# Mutational analysis of a nanobody designed against Acinetobacter ribosome silencing factor

Target, ribosome silencing factor (possibly a single domain): MQAITKKQLLELVNAEVDKLIEDDETLVISDVKQEGHIFVFYADDLLNNPERIILAQEIIEKVEPLFRGKYILID

Starting nanobody, 117 residues: QVQLAESGGGLVQPGGSLRLSCSASGGIFGDLNMGWYRQAPGKQRELVASIGDAGNGKTNYADSVKGRFTISRDNVEKRVYLEMNNLKPEDTAVYYCNAWRGVIAYWGQGTQVTVSS

Backbone model:
């Protein structure tokens, strides 16, 4: 398991998100908290754009497992 | 781990009213943003209304329901409601309760609302 900062993890996560979203879609992961062995990701614009939660869930279900159990947040 | 159960759907005439209720269990209710989405046959699931967690309370409505529908939450009873007034045939759909925290979302099984003359 490797130490990582929030900034570093978010850069890696958003690179994976960008691979999965369509040209007309927008999703930016803006924060993360580690809860046990999983990461809970946040997107700032979801509260103002709740219609996007369906896309966000579909994408993050594919992305979060790539990082689960591989990193420990140090900040 | 969060489980959601909807109730209150049914058949109603145009111009009528219904109140949907959703009970939530598991997790910390105050941390959850809540919402109602709907899906008509052959269409994608769409937002109807949302309400922020206990610390926020911000509401959002689809343009098609503004002025007719009202979302509210009861943090003591761990319920969210959708008051639907002046119902129209185009409101016919399965209505889903939703809860979300970050990008983690939970969904109920849905309740049918049919508006037919």
């Amino acid at each position: 398991m490797q130490a990582i900062t929030k900034k570093q993890l978010l850069e890696l996560v958003n690179a994976e998100v960008d691979k999965l979203i369509e040209d007309d879609e927008t999703l930016v992961i803006s924060d993360v908290k580690q809860e046990g062995h999983i990461f809970v990701f946040y997107a700032d614009d979801l509260l103002n754009n709740p219609e996007r939660i369906i896309l966000a869930q579909e994408i993050i279900e594919k992305v979060e497992p790539l990082f689960r159990g591989k990193y420990i947040l140090i900040d | 781990q969060v489980q959601l159960a909807e109730s209150g759907g049914g058949l109603v005439q145009p111009g009528g009213s219904l109140r949907l209720s959703c009970s939530a269990s598991g997790g910390i209710f105050g941390d959850l943003n809540m919402g109602w989405y709907r899906q008509a046959p052959g269409k994608q699931r769409e937002l109807v209304a949302s309400i922020g967690d206990a610390g926020n309370g911000k509401t959002n409505y689809a343009d098609s329901v503004k002025g007719r529908f009202t979302i509210s939450r009861d943090n003591v009873e761990k319920r969210v409601y959708l008051e639907m007034n002046n119902l129209k045939p185009e409101d016919t759909a399965v209505y889903y309760c939703n809860a979300w925290r970050g990008v983690i979302a939970y969904w109920g099984q849905g309740t049918q609302v049919t508006v037919s003359s």

The site on the target spans a helical face (P50, E51, I53, I54, A56, Q57, I60), strand residues (E35, F39 to A43) and loop residues (I29, L46 to N48). The starting nanobody meets the helix mainly through framework residues Y37, R45, L47, N60 and W107. Its third complementarity-determining region (CDR3) reaches the loop, strands and helix. Numbering is sequential along each chain and follows no antibody scheme. All structures and binding effects described here are computed, not measured.

Step 1. V103→Y, in CDR3, is predicted to be strongly deleterious. The valine makes a backbone hydrogen bond with target F41 and sits among target F41, Y42, L46, A56 and I60. With tyrosine, no reliable complex is obtained, suggesting that this largely hydrophobic pocket cannot take a bulky ring with a polar tip.

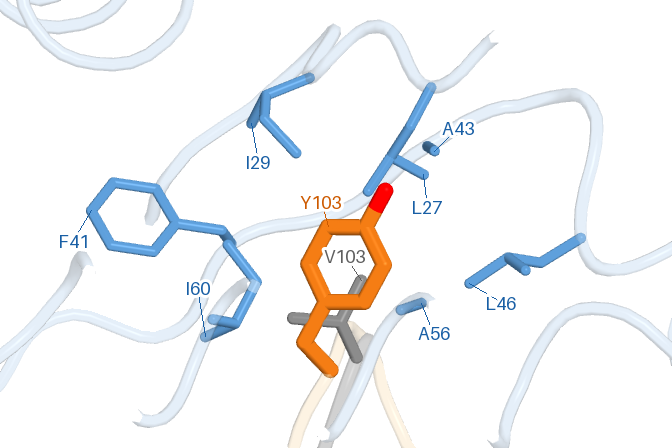
V103→Y, with the old side chain in gray, the new one in orange and target residues, including F41, A56 and I60, in blue. Only one of the repeated predictions is pictured each time, with dashes for its possible hydrogen bonds; the discussion ignores those that don't recur across predictions.

Step 2. V103→L leaves predicted binding essentially unchanged. Leucine keeps the backbone bond and the packing against target F41, L46 and I60, but loses Y42 and A56. A somewhat larger aliphatic group appears to fit in this background without adding anything, and the starting design remains the running best.

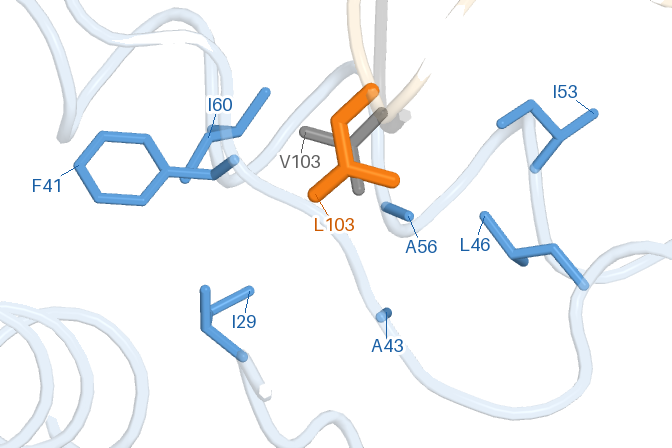
V103→L among target F41, L46, A56 and I60.

Step 3. With G102→K in CDR3, predicted affinity falls sharply. The glycine only grazes target F41, Y42, L46 and I53, yet the lysine variant cannot be placed with confidence. There may be no room for a long side chain, or the loop may need a backbone shape that favors glycine.

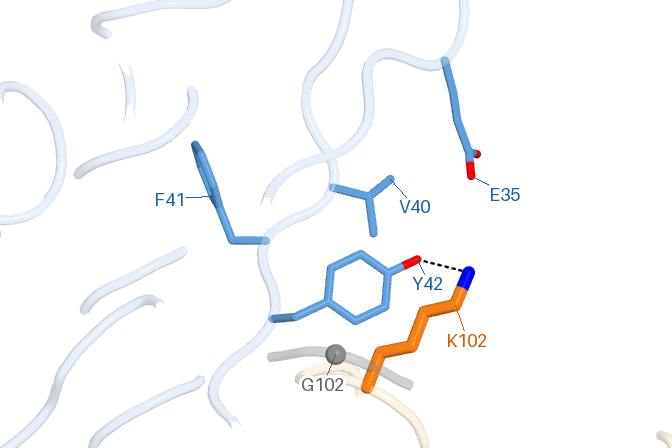
G102→K near target E35, V40, F41 and Y42.

Step 4. A105→M, also in CDR3, is predicted to weaken binding greatly. Alanine rests against target Q57 and hydrogen-bonds to it through the backbone. The mutant has no dependable binding mode, perhaps because methionine obstructs this close approach to the helix.

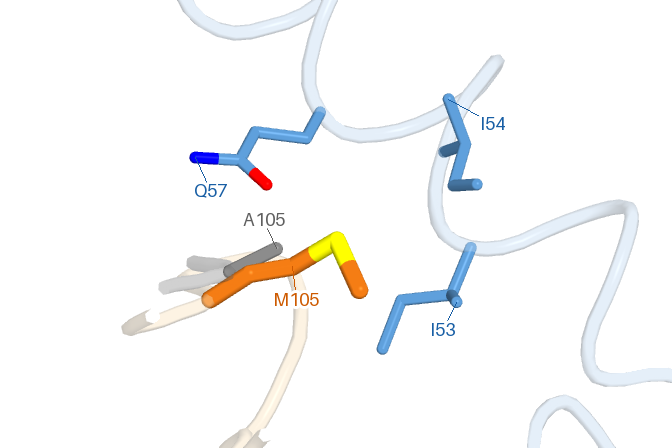
A105→M beside target I53, I54 and Q57.

Step 5. Predicted binding is much reduced by R101→S/A105→Y. Serine removes the charge that pairs CDR3 with target E35, while tyrosine adds bulk beside target Q57. No reliable complex emerges, and either mutation could be responsible.

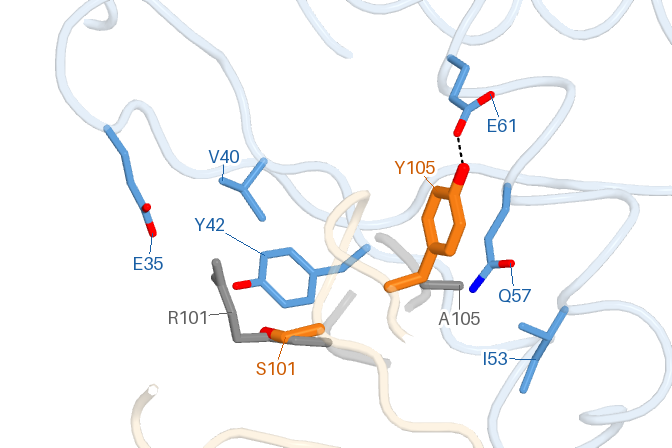
R101→S/A105→Y with target E35, Y42 and Q57.

Step 6. W100→Y, in CDR3, is predicted to be beneficial. Tryptophan lies against target L46, L47 and I53; tyrosine keeps L46 and I53 and adds a hydrogen bond to the L46 backbone. Elsewhere, binder Y37 loses its packing with target I53, as does binder L47 with target P50. The smaller ring may fit more easily between loop and helix, and Y100 enters the running best.

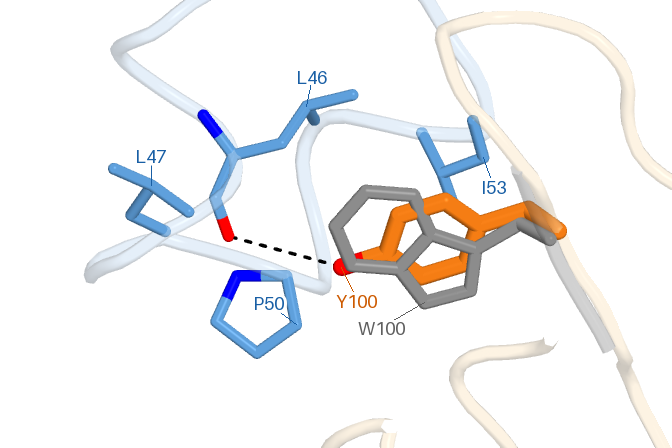
W100→Y next to target L46, L47, P50 and I53.

Step 7. Predicted affinity rises with I104→H in CDR3. Isoleucine contacts only target V40, whereas histidine also reaches F41 and I60 and hydrogen-bonds to the F41 backbone. A ring that can both pack and bond plausibly suits this strand. Binder R101 gains a hydrogen bond to target Y42, and binder V103 and L47 gain packing with target A43 and P50 respectively, although binder K58 loses a hydrogen bond to target N48. H104 is carried forward.

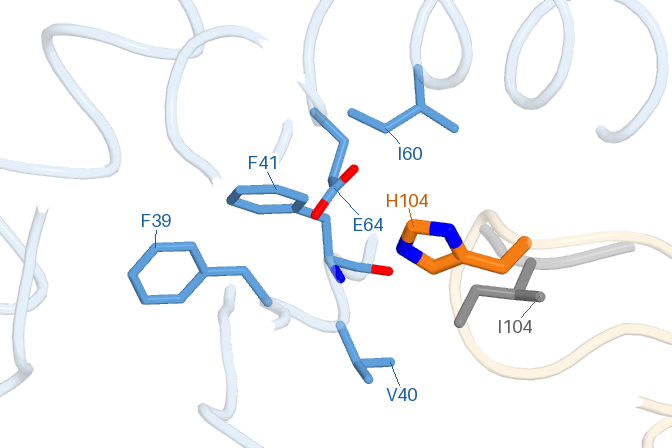
I104→H alongside target V40, F41 and I60.

Step 8. Y100→R is predicted to be highly deleterious. Arginine loses the hydrogen bond to target L46 and only skims L46, L47 and I53. Framework contacts rearrange, and binder R101 no longer bonds to target Y42. A charged group is probably a poor match for this hydrophobic patch.

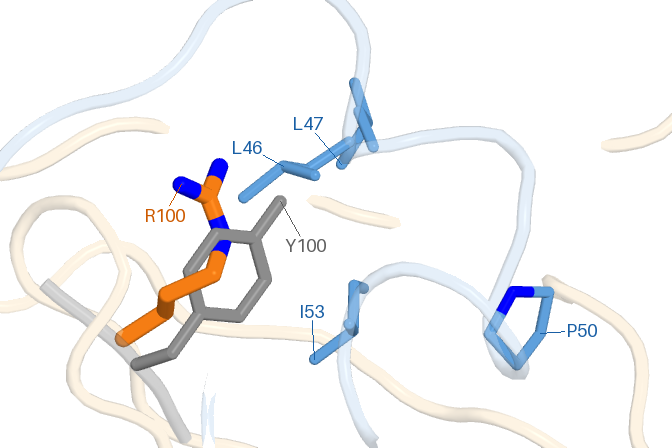
Y100→R near target L46, L47 and I53.

Step 9. Y100→A is predicted to be neutral. Alanine retains only the contact with target I53, while binder K58 regains its hydrogen bond to target N48. Neither the ring nor its hydrogen bond therefore seems essential, and the gain in step 6 may owe something to removing tryptophan's bulk. The running best keeps Y100.

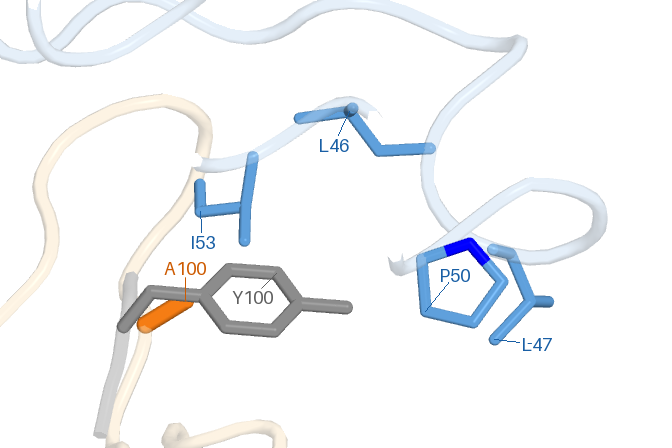
Y100→A with target L46, P50 and I53.

Step 10. G102→M lowers predicted affinity steeply. Glycine's light contact with target F41, Y42, L46 and I53 gives way to a complex that cannot be modelled reliably. Because uncharged methionine fares like lysine, size or backbone geometry is a likelier cause than charge.

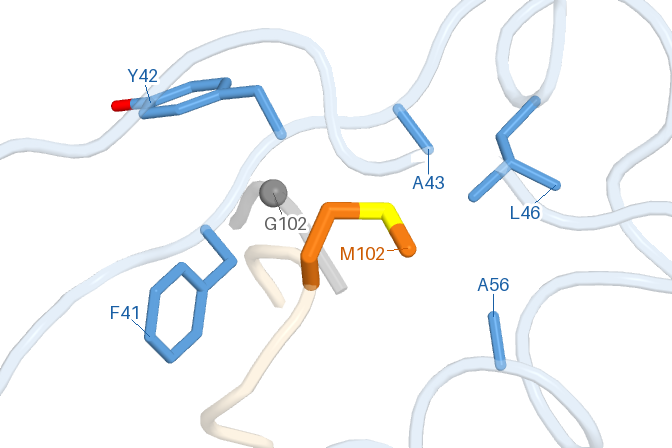
G102→M beside target F41, Y42, A43 and L46.

Step 11. For N98→T/Y100→R, both in CDR3, predicted binding is greatly reduced. Threonine loses the asparagine's marginal contact with target I53. Arginine packs against target L46 and I53 this time but lacks tyrosine's hydrogen bond, and binder R101 again loses its bond to target Y42. Step 8 suggests that arginine is enough to account for the loss, leaving the effect of threonine unknown.

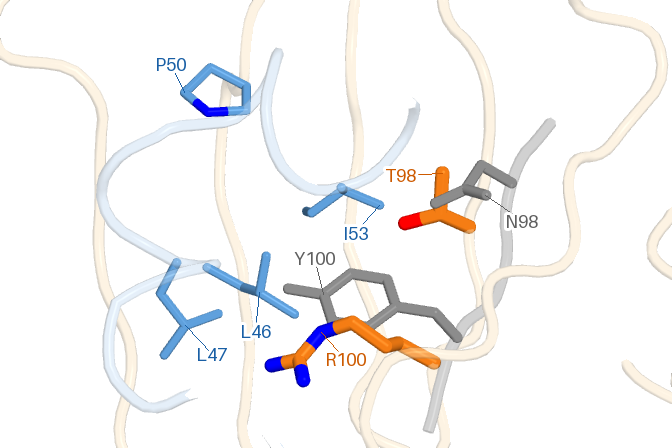
N98→T/Y100→R near target L46, L47 and I53.

Step 12. N56→T/V103→M, in CDR2 and CDR3, leaves predicted affinity about the same. Binder residue 56 stays at the fringe of target L47. Methionine keeps the valine's contacts and extends to target L27 and I29, probably helped by its flexibility, while other contacts across the interface are both gained and lost. The longer reach brings no net benefit in this pair, and neither mutation is retained.

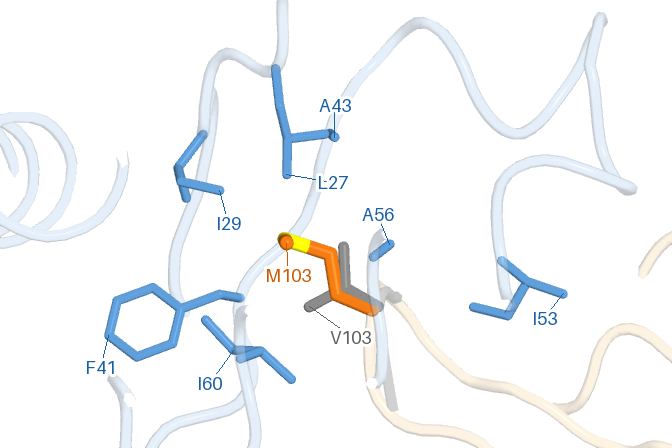
V103→M among target L27, I29, F41 and I60.

Step 13. N33→D/Y100→F, in CDR1 and CDR3, is predicted to weaken binding. Aspartate loses a faint contact with target L47, and phenylalanine keeps target I53 but neither bonds to nor packs against L46. Since alanine is tolerated at position 100, the missing hydroxyl is not a sufficient explanation. The new negative charge may contribute, but the two effects cannot be separated.

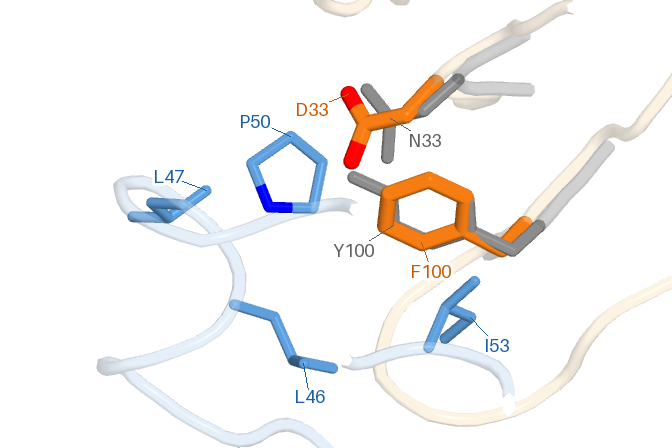
N33→D/Y100→F with target L46, L47 and I53.

Step 14. Predicted binding is improved by D53→N/N56→S in CDR2. Binder residue 53 has no stable target contact before or after, and binder residue 56 only brushes target L47 in either form. The pair removes a negative charge, but the contacts do not explain the gain. Both mutations join the running best.

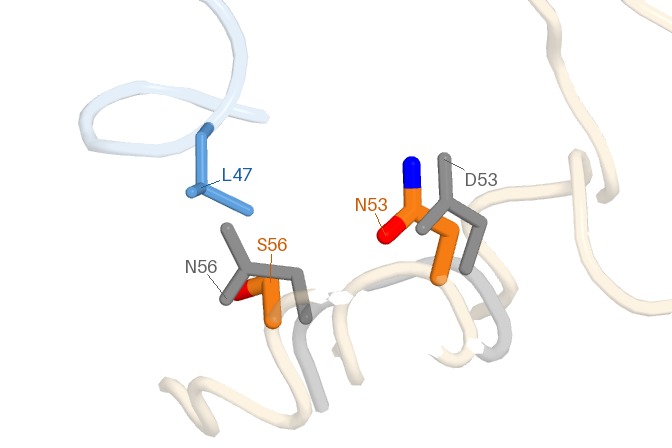
D53→N/N56→S with target L47.

Step 15. V103→L, applied to this running best, is predicted to be strongly deleterious. Valine holds target F41, Y42, A43, A56 and I60, whereas the leucine variant yields no trustworthy complex. The same mutation is neutral in step 2, so tolerance appears to depend on the mutations adopted since. Neighboring H104 could be involved, but no variant isolates its role.

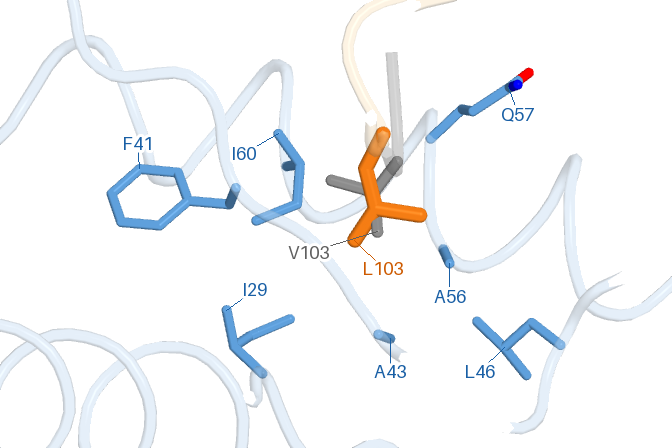
V103→L beside target F41, A43, A56 and I60.

Step 16. With S50→Y in CDR2, predicted affinity falls substantially. Serine sits against target P50, but tyrosine finds no stable target contact, and binder R101 loses its hydrogen bond to target Y42. The ring is probably too large for the space next to the proline.

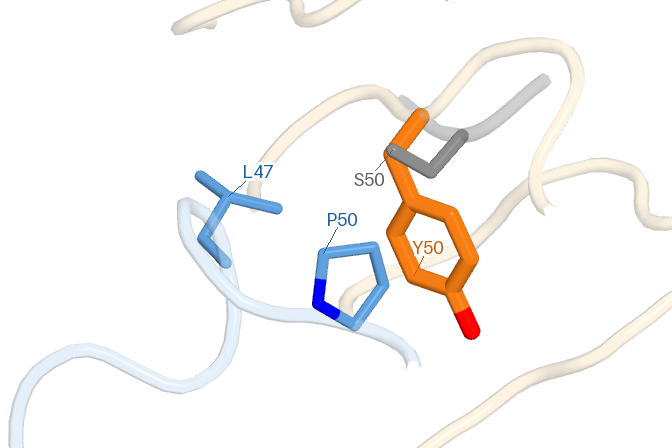
S50→Y near target L47 and P50.

The best design overall comes from step 14 and carries D53→N/N56→S/W100→Y/I104→H. Its predicted binding is much stronger than that of the starting nanobody, and its interface is modelled with confidence.

Final nanobody: QVQLAESGGGLVQPGGSLRLSCSASGGIFGDLNMGWYRQAPGKQRELVASIGNAGSGKTNYADSVKGRFTISRDNVEKRVYLEMNNLKPEDTAVYYCNAYRGVHAYWGQGTQVTVSS

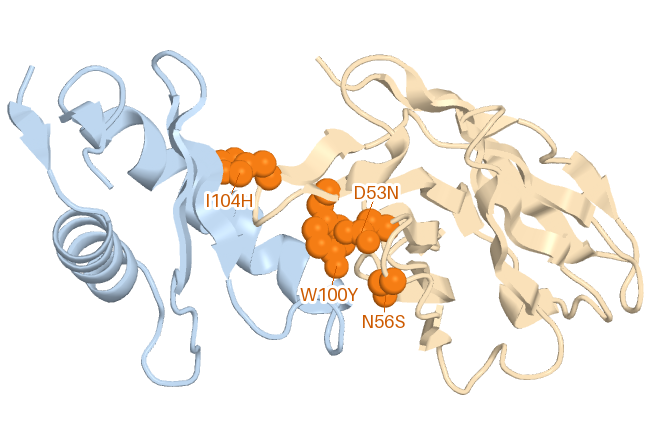
The final complex, with the target in pale blue, the binder in pale orange and the side chains that differ from the start as orange spheres.

The predictions favor a binder whose CDR3 hydrogen-bonds to the backbone of target F41 and packs closely on the hydrophobic surface around it. Valine is the most dependable residue tried at binder position 103, and histidine at 104 combines packing with a hydrogen bond to the strand. Position 100 accepts tyrosine or alanine, does less well with tryptophan and fares poorly with arginine. Binder R101 pairs with target E35 and Y42, while framework Y37, L47, N60 and W107 cover the helix, although none of these is tested alone. In CDR2, N53 and S56 are favored as a pair, for reasons that remain unclear.

The predictions disfavor added bulk where small residues meet the target, so binder S50, G102 and A105 are best kept small. They also argue against tyrosine at 103, and against assuming that a larger aliphatic residue tolerated there in one design will be tolerated in another.